# Fitting a nanobody to conglutin

A methionine on a helix of conglutin, a seed storage protein of peanut (Arachis hypogaea), offers a flexible, nonpolar side chain for a binder to close around. The binder here is a nanobody of 116 residues.

Target sequence: MRRERGRQGDSSSCERQVDRVNLKPCEQHIMQRIMGEQEQYDSYDIRSTRSSDQQQRCCDELNEMENTQRCMCEALQQIMENQCDRLQDRQMVQQFKRELMNLPQQCNFRAPQRCDLDVSGGRC

Starting binder: EVQLVESGGGLVQPGRSLTLSCAASGFTISNKIMGWYRQAPGKQRELVAAIIGDFPLYADSVKGRFTISRDNAKNSIYLQMNSLRPEDTALYYCAARAIGGRENYWGQGTQVTVSS

Backbone model:
């Protein structure tokens, strides 16, 4: 019986920590990266201040979690789930996942090992 | 032949509304990143709005006034422009590009002029 049980009702699970932060700046930042990546050739100004502002807001929200590094995969999974139904094209889903896996390093966290982003029962 | 055809531009008074349309032919917009750009005389072309899947993105100068939408059945996108200002005067272009691509396909543009 050596699973950690004594304080589960008192401690913040990753699910609760993720639920308390506002992930919309992260969703916006990822979409701007998808747009800016396609605009990279001609759209130097598009990548500038706007992307930086949403990136910083995203990183700030993630840092509000008690254990951001430990809970990073759950945060990424929630971002994916929030946008899943809006990304109704398989190529858009794959691009979103690729940018989402880049997010931890952009905020100076380590990328989580073996983070499964196939959420919503594999719909995404 | 790949085409993007913009329509709906014109002369309007400040504070009024205008809806731009962009019909695509020769390809299906459902798996493209679609957008509206504008270029005023003597200025660089700038992004006004883009739509990625069902997720809209807007330039700060138009947030709350403009709405981009997509109709996959009509293979078209739209730009609803409310509360128009003289500084919205520009040639408006529809653009499309593949996901992961670097180059836009461009329409010829439709002129919007906001003047008293």
């Amino acid at each position: 019986m050596r699973r950690e049980r004594g304080r589960q009702g008192d401690s913040s699970s990753c699910e609760r920590q993720v639920d308390r932060v506002n992930l919309k700046p992260c969703e916006q930042h990822i979409m701007q990266r998808i747009m800016g990546e396609q605009e990279q050739y001609d759209s130097y100004d598009i990548r500038s201040t706007r992307s930086s502002d949403q990136q910083q807001r995203c990183c700030d929200e993630l840092n509000e979690m008690e254990n951001t590094q430990r809970c990073m995969c759950e945060a990424l999974q929630q971002i994916m789930e929030n946008q899943c139904d809006r990304l109704q094209d398989r190529q858009m889903v794959q691009q979103f996942k690729r940018e989402l896996m880049n997010l931890p390093q952009q905020c100076n966290f380590r990328a989580p090992q073996r983070c499964d982003l196939d959420v919503s029962g594999g719909r995404c | 032949e790949v085409q993007l055809v913009e329509s709906g531009g014109g002369l309007v008074q400040p504070g009024r509304s205008l809806t731009l349309s962009c019909a695509a032919s020769g390809f299906t917009i459902s798996n493209k990143i679609m957008g509206w750009y504008r270029q005023a005389p003597g200025k660089q072309r700038e992004l006004v709005a883009a739509i990625i899947g069902d997720f809209p993105l807007y330039a700060d100068s138009v947030k709350g006034r403009f709405t981009i939408s997509r109709d996959n059945a009509k293979n078209s996108i739209y730009l609803q422009m409310n509360s128009l200002r003289p500084e919205d005067t520009a040639l408006y272009y529809c653009a499309a590009r593949a996901i992961g691509g670097r180059e836009n396909y461009w329409g010829q543009g439709t002129q919007v002029t906001v003047s008293s």

All structures and binding effects described here are computed predictions, not measurements. Residues are numbered sequentially along each chain, not by an antibody scheme.

That methionine is target Met35, which starts out against binder Leu47, Ala50, Ile52 and Leu57. Leu47 belongs to the framework and the others to CDR2, the second of the binding loops. Each variant is compared with the baseline, meaning the best design so far.

## The loops around the site

If we swap in the Ile99Val variant, does the binder hold onto the target any differently? Yes, it is predicted to hold less well. In CDR3, Ile99 rests against target Gln91, Met92 and Gln95, whereas the valine variant has no reliably modelled position on the target. Valine is one carbon smaller and may reach this helix less well in the starting arrangement. Ile99 stays.

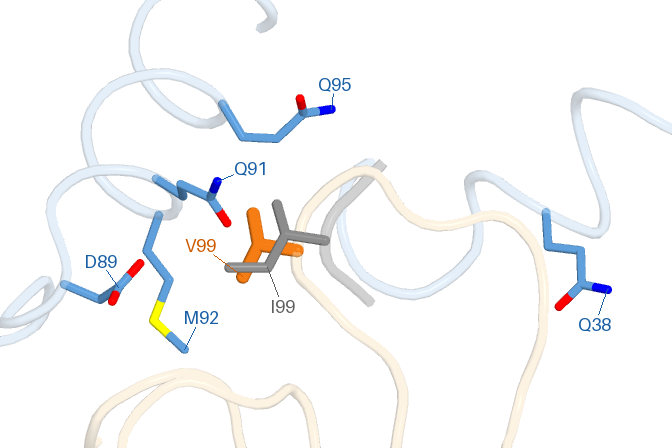
Ile99Val near target Gln91, Met92 and Gln95, with the old side chain in gray, the new one in orange and target residues in blue. Dashes in these pictures mark polar contacts in a single prediction; the discussion ignores those that don't recur across predictions.

How would you characterise the impact of Asn31Leu on the bound state? The modelled bound state is greatly destabilised. Binder Asn31, in CDR1, only grazes target Asp89 and Met92, and with leucine the binder cannot be placed with confidence. A nonpolar group may be unwelcome beside the charged aspartate, but such light contacts do not explain so large a loss. Asn31 is kept.

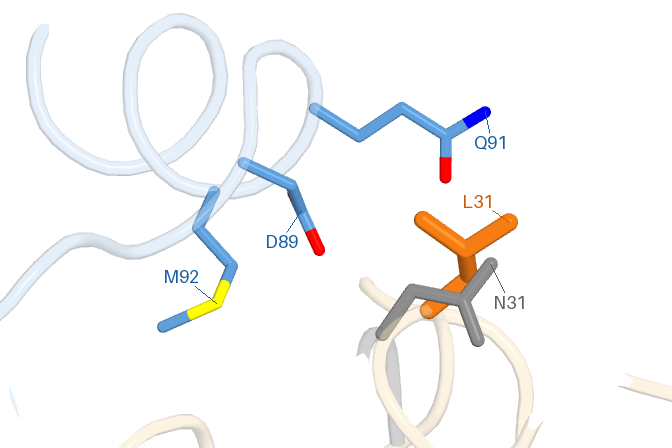
Asn31Leu beside target Asp89, Gln91 and Met92.

Would the Phe55Tyr variant hurt the binder's grip on the target? Yes, it is expected to weaken binding. The CDR2 ring of Phe55 lies against target Glu27, Gln28, Met31 and Gln83. Tyrosine adds a hydroxyl, which may be costly to bury without a hydrogen-bond partner, though there is no dependable structure in which to check this. The baseline stands.

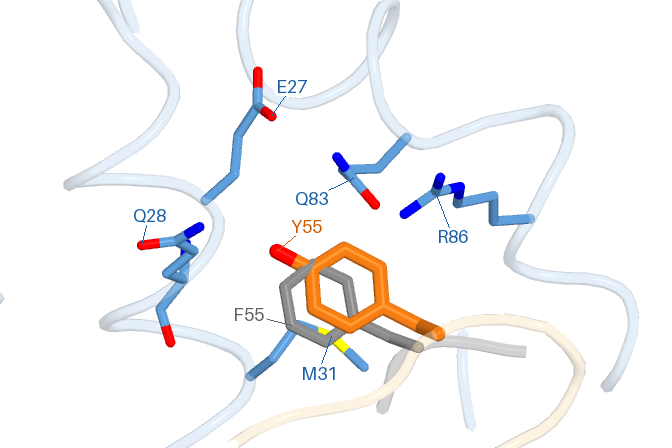
Phe55Tyr among target Glu27, Gln28, Met31 and Gln83.

Does the binder bind the target better with Phe55Glu? No, predicted binding is far worse. A negative charge replaces the ring that covers target Met31, and no convincing complex emerges. Lost nonpolar packing is a likely cause, perhaps compounded by repulsion from target Glu27. Phenylalanine remains.

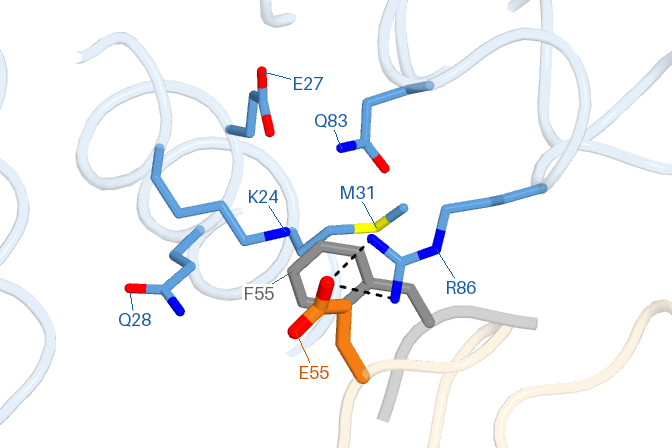
Phe55Glu with target Glu27, Gln28, Met31 and Gln83.

With Asn104Arg, is binding to the target tightened or loosened? Loosened, according to the prediction. Asn104 in CDR3 just brushes target Glu39. Arginine could in principle pair with that acid, but the variant's placement is too uncertain to show any such bond. The contacts leave the loss unexplained, and the mutation is dropped.

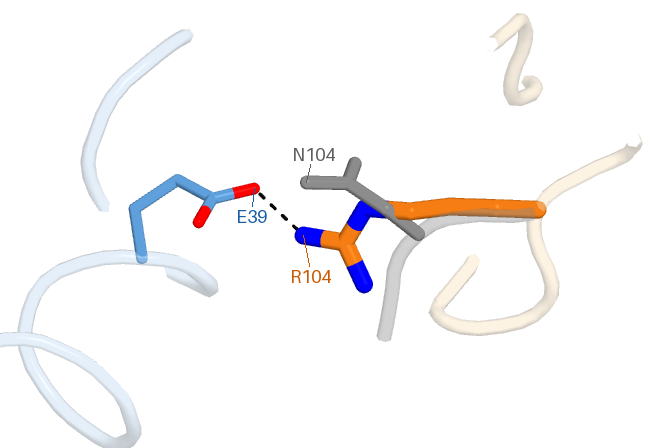
Asn104Arg next to target Glu39.

## CDR2 and the edges near Arg86 and Gln95

Briefly, what does Ile52Leu do to binding? It improves predicted binding. Binder Ile52 touches target Met31, Ile34 and Met35, while leucine spans Met35 and Met92. The binder shifts, bringing Phe55 against target Arg86. In exchange, Leu47 and Ala50 stop packing against Met35, and binder Asp54 loses its backbone-to-backbone hydrogen bond with Arg86. Leucine is the same size as isoleucine but branches farther from the backbone, so the gain probably reflects a shape better suited to the methionines. This variant becomes the baseline.

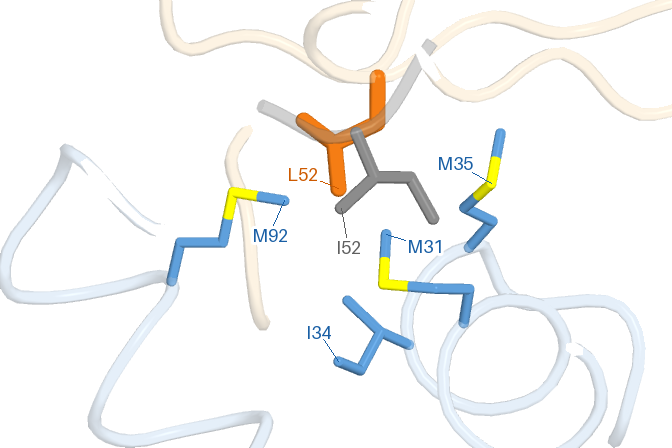
Ile52Leu among target Met31, Ile34, Met35 and Met92.

If we swap in Gly100Tyr, does the binder's hold change? Yes, it is predicted to lose much of its hold. Gly100 in CDR3 makes only glancing contact with target Gln95, and the tyrosine variant yields no trustworthy arrangement. There may be no room for a ring, or the loop may need the backbone freedom of glycine. Gly100 stays.

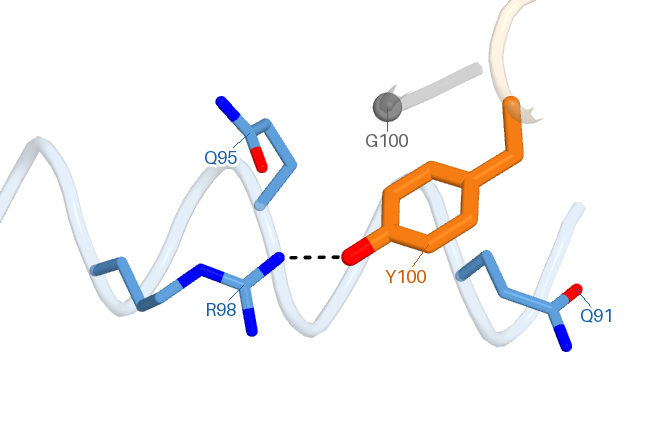
Gly100Tyr near target Gln91, Gln95 and Arg98.

What is the impact of Asp54Leu on the bound state? Its computed stability is about the same. Binder Asp54 has a salt bridge and a backbone hydrogen bond to target Arg86. Leucine keeps the hydrogen bond and lies along the arginine instead of pairing with its charge. As the binder shifts, framework Lys43 forms a salt bridge with target Asp42, and framework Arg45 a backbone hydrogen bond to target Gln40. These gains may offset the lost charge pair. The baseline is unchanged.

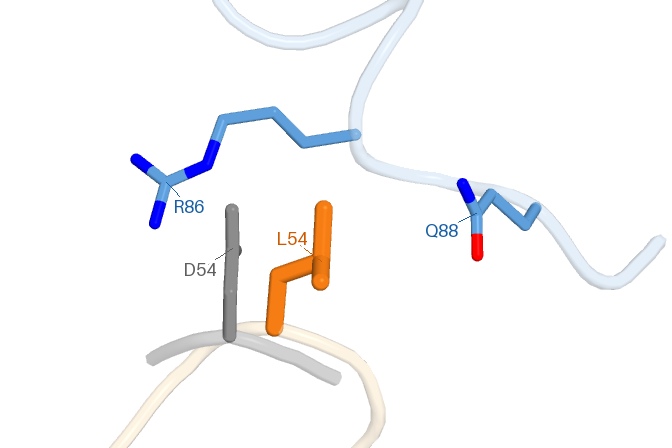
Asp54Leu beside target Arg86 and Gln88.

Would Asp54Glu hurt the binder's grip? No, it should improve the predicted grip slightly. Glutamate retains the salt bridge to target Arg86 without the backbone hydrogen bond, and Arg97 in CDR3 gains contact with target Glu37. The extra methylene may let the charges meet more comfortably. Glu54 joins Leu52 in the baseline.

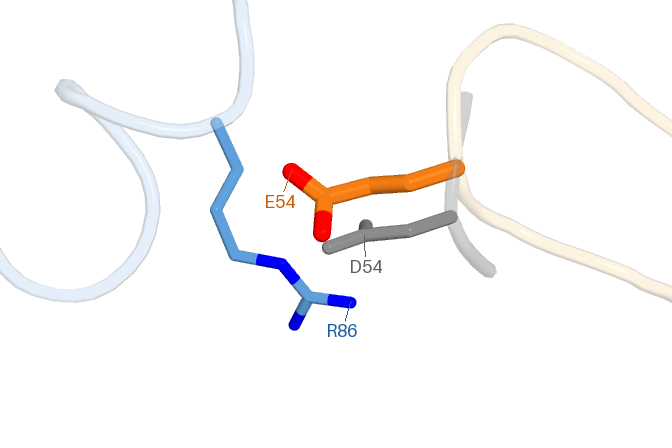
Asp54Glu next to target Arg86.

Does the binder bind better with Ile99Tyr? No, it is predicted to bind far worse. Isoleucine still sits against target Gln91, Met92 and Gln95, while tyrosine leaves the binder without a well-defined placement. A long, rigid ring is probably too bulky for this spot on the helix. Ile99 is retained.

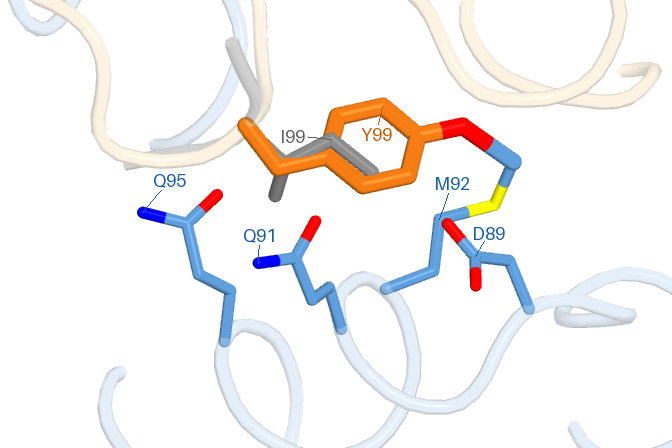
Ile99Tyr with target Asp89, Gln91, Met92 and Gln95.

With Asn31Gly, is binding tightened or loosened? Loosened, by the look of the model. Asparagine and glycine both merely skim target Asp89, and the differences appear elsewhere. Binder Phe55 gains contact with target Leu87, and Arg97 bonds to the backbone of target Ile34, but Glu54 loses its salt bridge and Arg97 its contact with Glu37. Since leucine also fares poorly here, asparagine may help to shape CDR1. It stays.

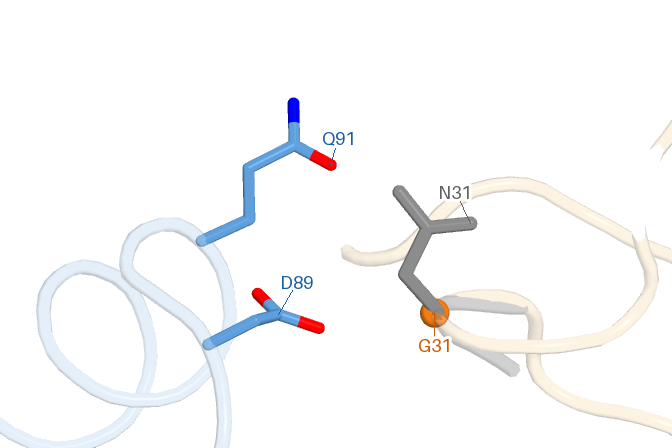
Asn31Gly near target Asp89 and Gln91.

## The Met35 patch and its neighbours

In short, what does Pro56Ile mean for binding? It improves it in the prediction. Either residue at this CDR2 position makes only faint contact with target Met35, so direct packing hardly explains the gain. The binder resettles, with Ile33 meeting target Ile34, and Leu47 touching target Gly36 and making a backbone hydrogen bond to Glu37. Arg97 gives up its contact with Glu37. Removing proline's backbone constraint may be what permits this fit. Ile56 is carried forward.

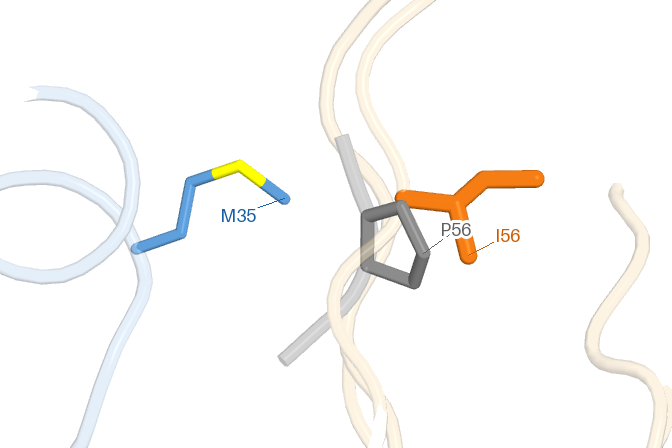
Pro56Ile beside target Met35.

If we swap in Ile33Leu, does the binder hold on any differently? Yes, its predicted hold is far weaker. Ile33 in CDR1 nestles against target Ile34 and Met35, and with leucine no reliable complex is found. Size and nonpolar character are conserved, which suggests that this position needs a branch close to the backbone. The same exchange helps at binder position 52, so its value depends on the surroundings. Ile33 is kept.

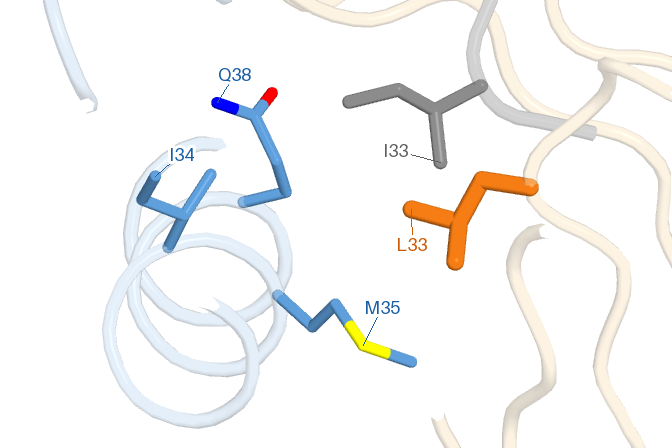
Ile33Leu with target Ile34, Met35 and Gln38.

How does Phe55Trp affect the bound state? The computed bound state is destabilised. Phe55 now sits among target Met31, Met35, Arg86, Leu87 and Met92. Tryptophan lets go of Arg86, reaches target Ile34 and Phe96, and hydrogen-bonds to Gln83. The binder moves, and framework Tyr37, Gln44 and Glu46 meet target Gln38, Tyr44 and Ile46, respectively. However, Ile33 parts from Ile34, and Leu47 loses its links to Gly36 and Glu37. The larger ring seems to win its contacts at the expense of the overall fit. Phe55 stays.

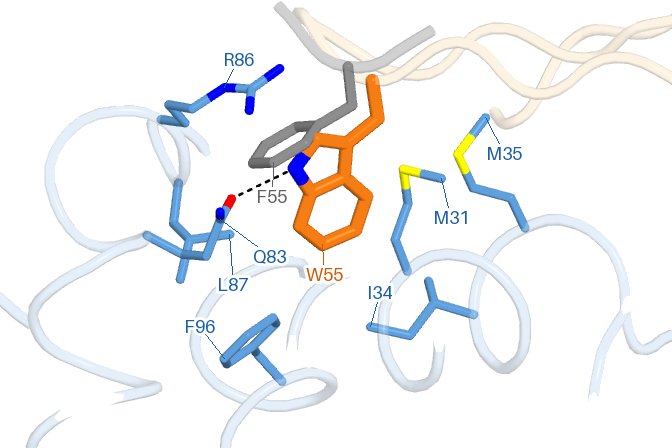
Phe55Trp among target Met31, Ile34, Met35, Gln83, Arg86, Leu87 and Phe96.

Would Ile99Val hurt the grip of the current baseline? No, binding is expected to hold about steady. Valine touches target Gln91, Met92 and Gln95 as isoleucine does. Framework Gln44 picks up target Ser43 and Tyr44, while Leu47 loses contact with Gly36. This mutation is unfavourable in the starting design, so the intervening mutations appear to have made a shorter side chain tolerable. With no clear gain, the baseline keeps Ile99.

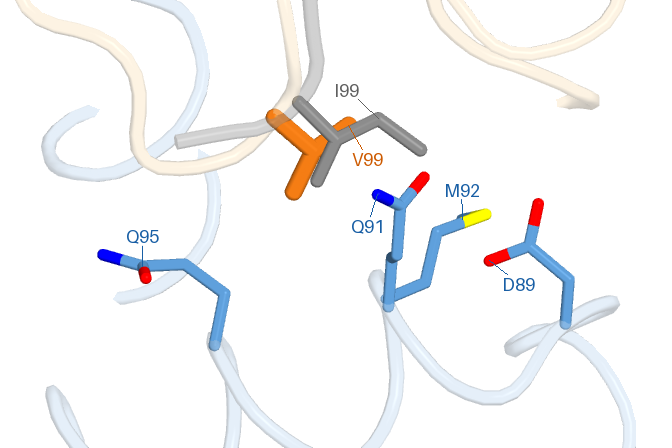
Ile99Val near target Asp89, Gln91, Met92 and Gln95.

Does the binder bind the target better with Ala50Phe? No, modelled binding is far worse. Ala50 in CDR2 scarcely reaches target Met35, whereas phenylalanine presses on Met35, Gly36 and Tyr44. The binder shifts, so that Tyr37 meets target Gln38 and Tyr44, and Gln44 meets Ser43. Ile33 and Leu47 lose the same contacts as with Phe55Trp, suggesting that the ring wedges the binder out of a better position. Alanine remains.

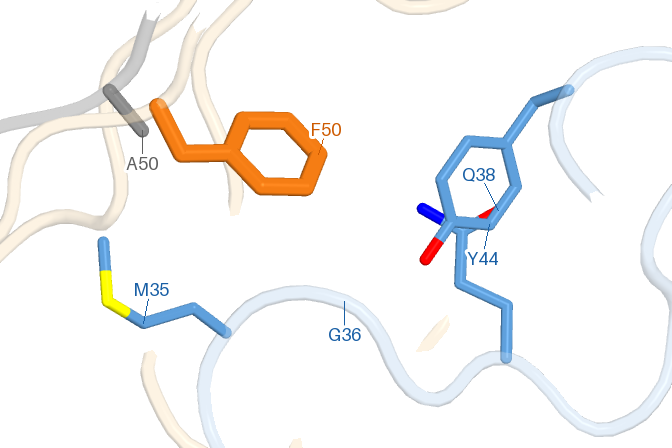
Ala50Phe with target Met35, Gly36, Gln38 and Tyr44.

## The whole interface

The best design is Ile52Leu + Asp54Glu + Pro56Ile, which is predicted to bind far better than the starting nanobody and has a confidently modelled interface.

Final binder: EVQLVESGGGLVQPGRSLTLSCAASGFTISNKIMGWYRQAPGKQRELVAAILGEFILYADSVKGRFTISRDNAKNSIYLQMNSLRPEDTALYYCAARAIGGRENYWGQGTQVTVSS

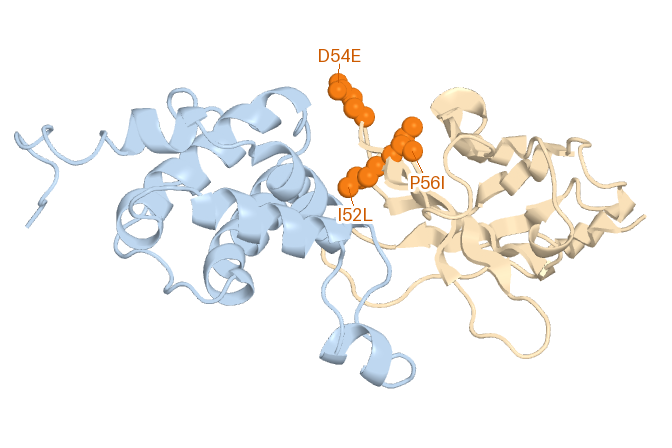
The final complex, with conglutin in pale blue, the binder in pale orange and the side chains of Leu52, Glu54 and Ile56 as orange spheres.

The predictions favour closely fitted nonpolar side chains around target Met35 and the neighbouring Met31 and Met92. On the binder, that means isoleucine at 33, leucine at 52 and phenylalanine at 55, accompanied by Leu57. Isoleucine is preferred to proline at 56, apparently for indirect reasons. Position 99 needs a compact, branched side chain against target Gln91, Met92 and Gln95, with isoleucine more dependable than valine.

Polar contacts border this core. Binder Glu54 pairs with target Arg86 and hydrogen-bonds to Gln88, although its predicted advantage is slight. Binder Arg97 bonds to the target backbone at Ile34, Met35 and Gly36, while framework Tyr37 and Leu47 engage the loop at target Glu37. No variant tests these last residues directly.

The predictions argue against extra bulk at binder positions 50, 55, 99 and 100, a hydroxyl or negative charge at 55, leucine at 33, and the tested replacements for Asn31 and Asn104. Even a residue that hardly meets conglutin can be costly to change, and added contacts count for little if they disturb the fit around Met35.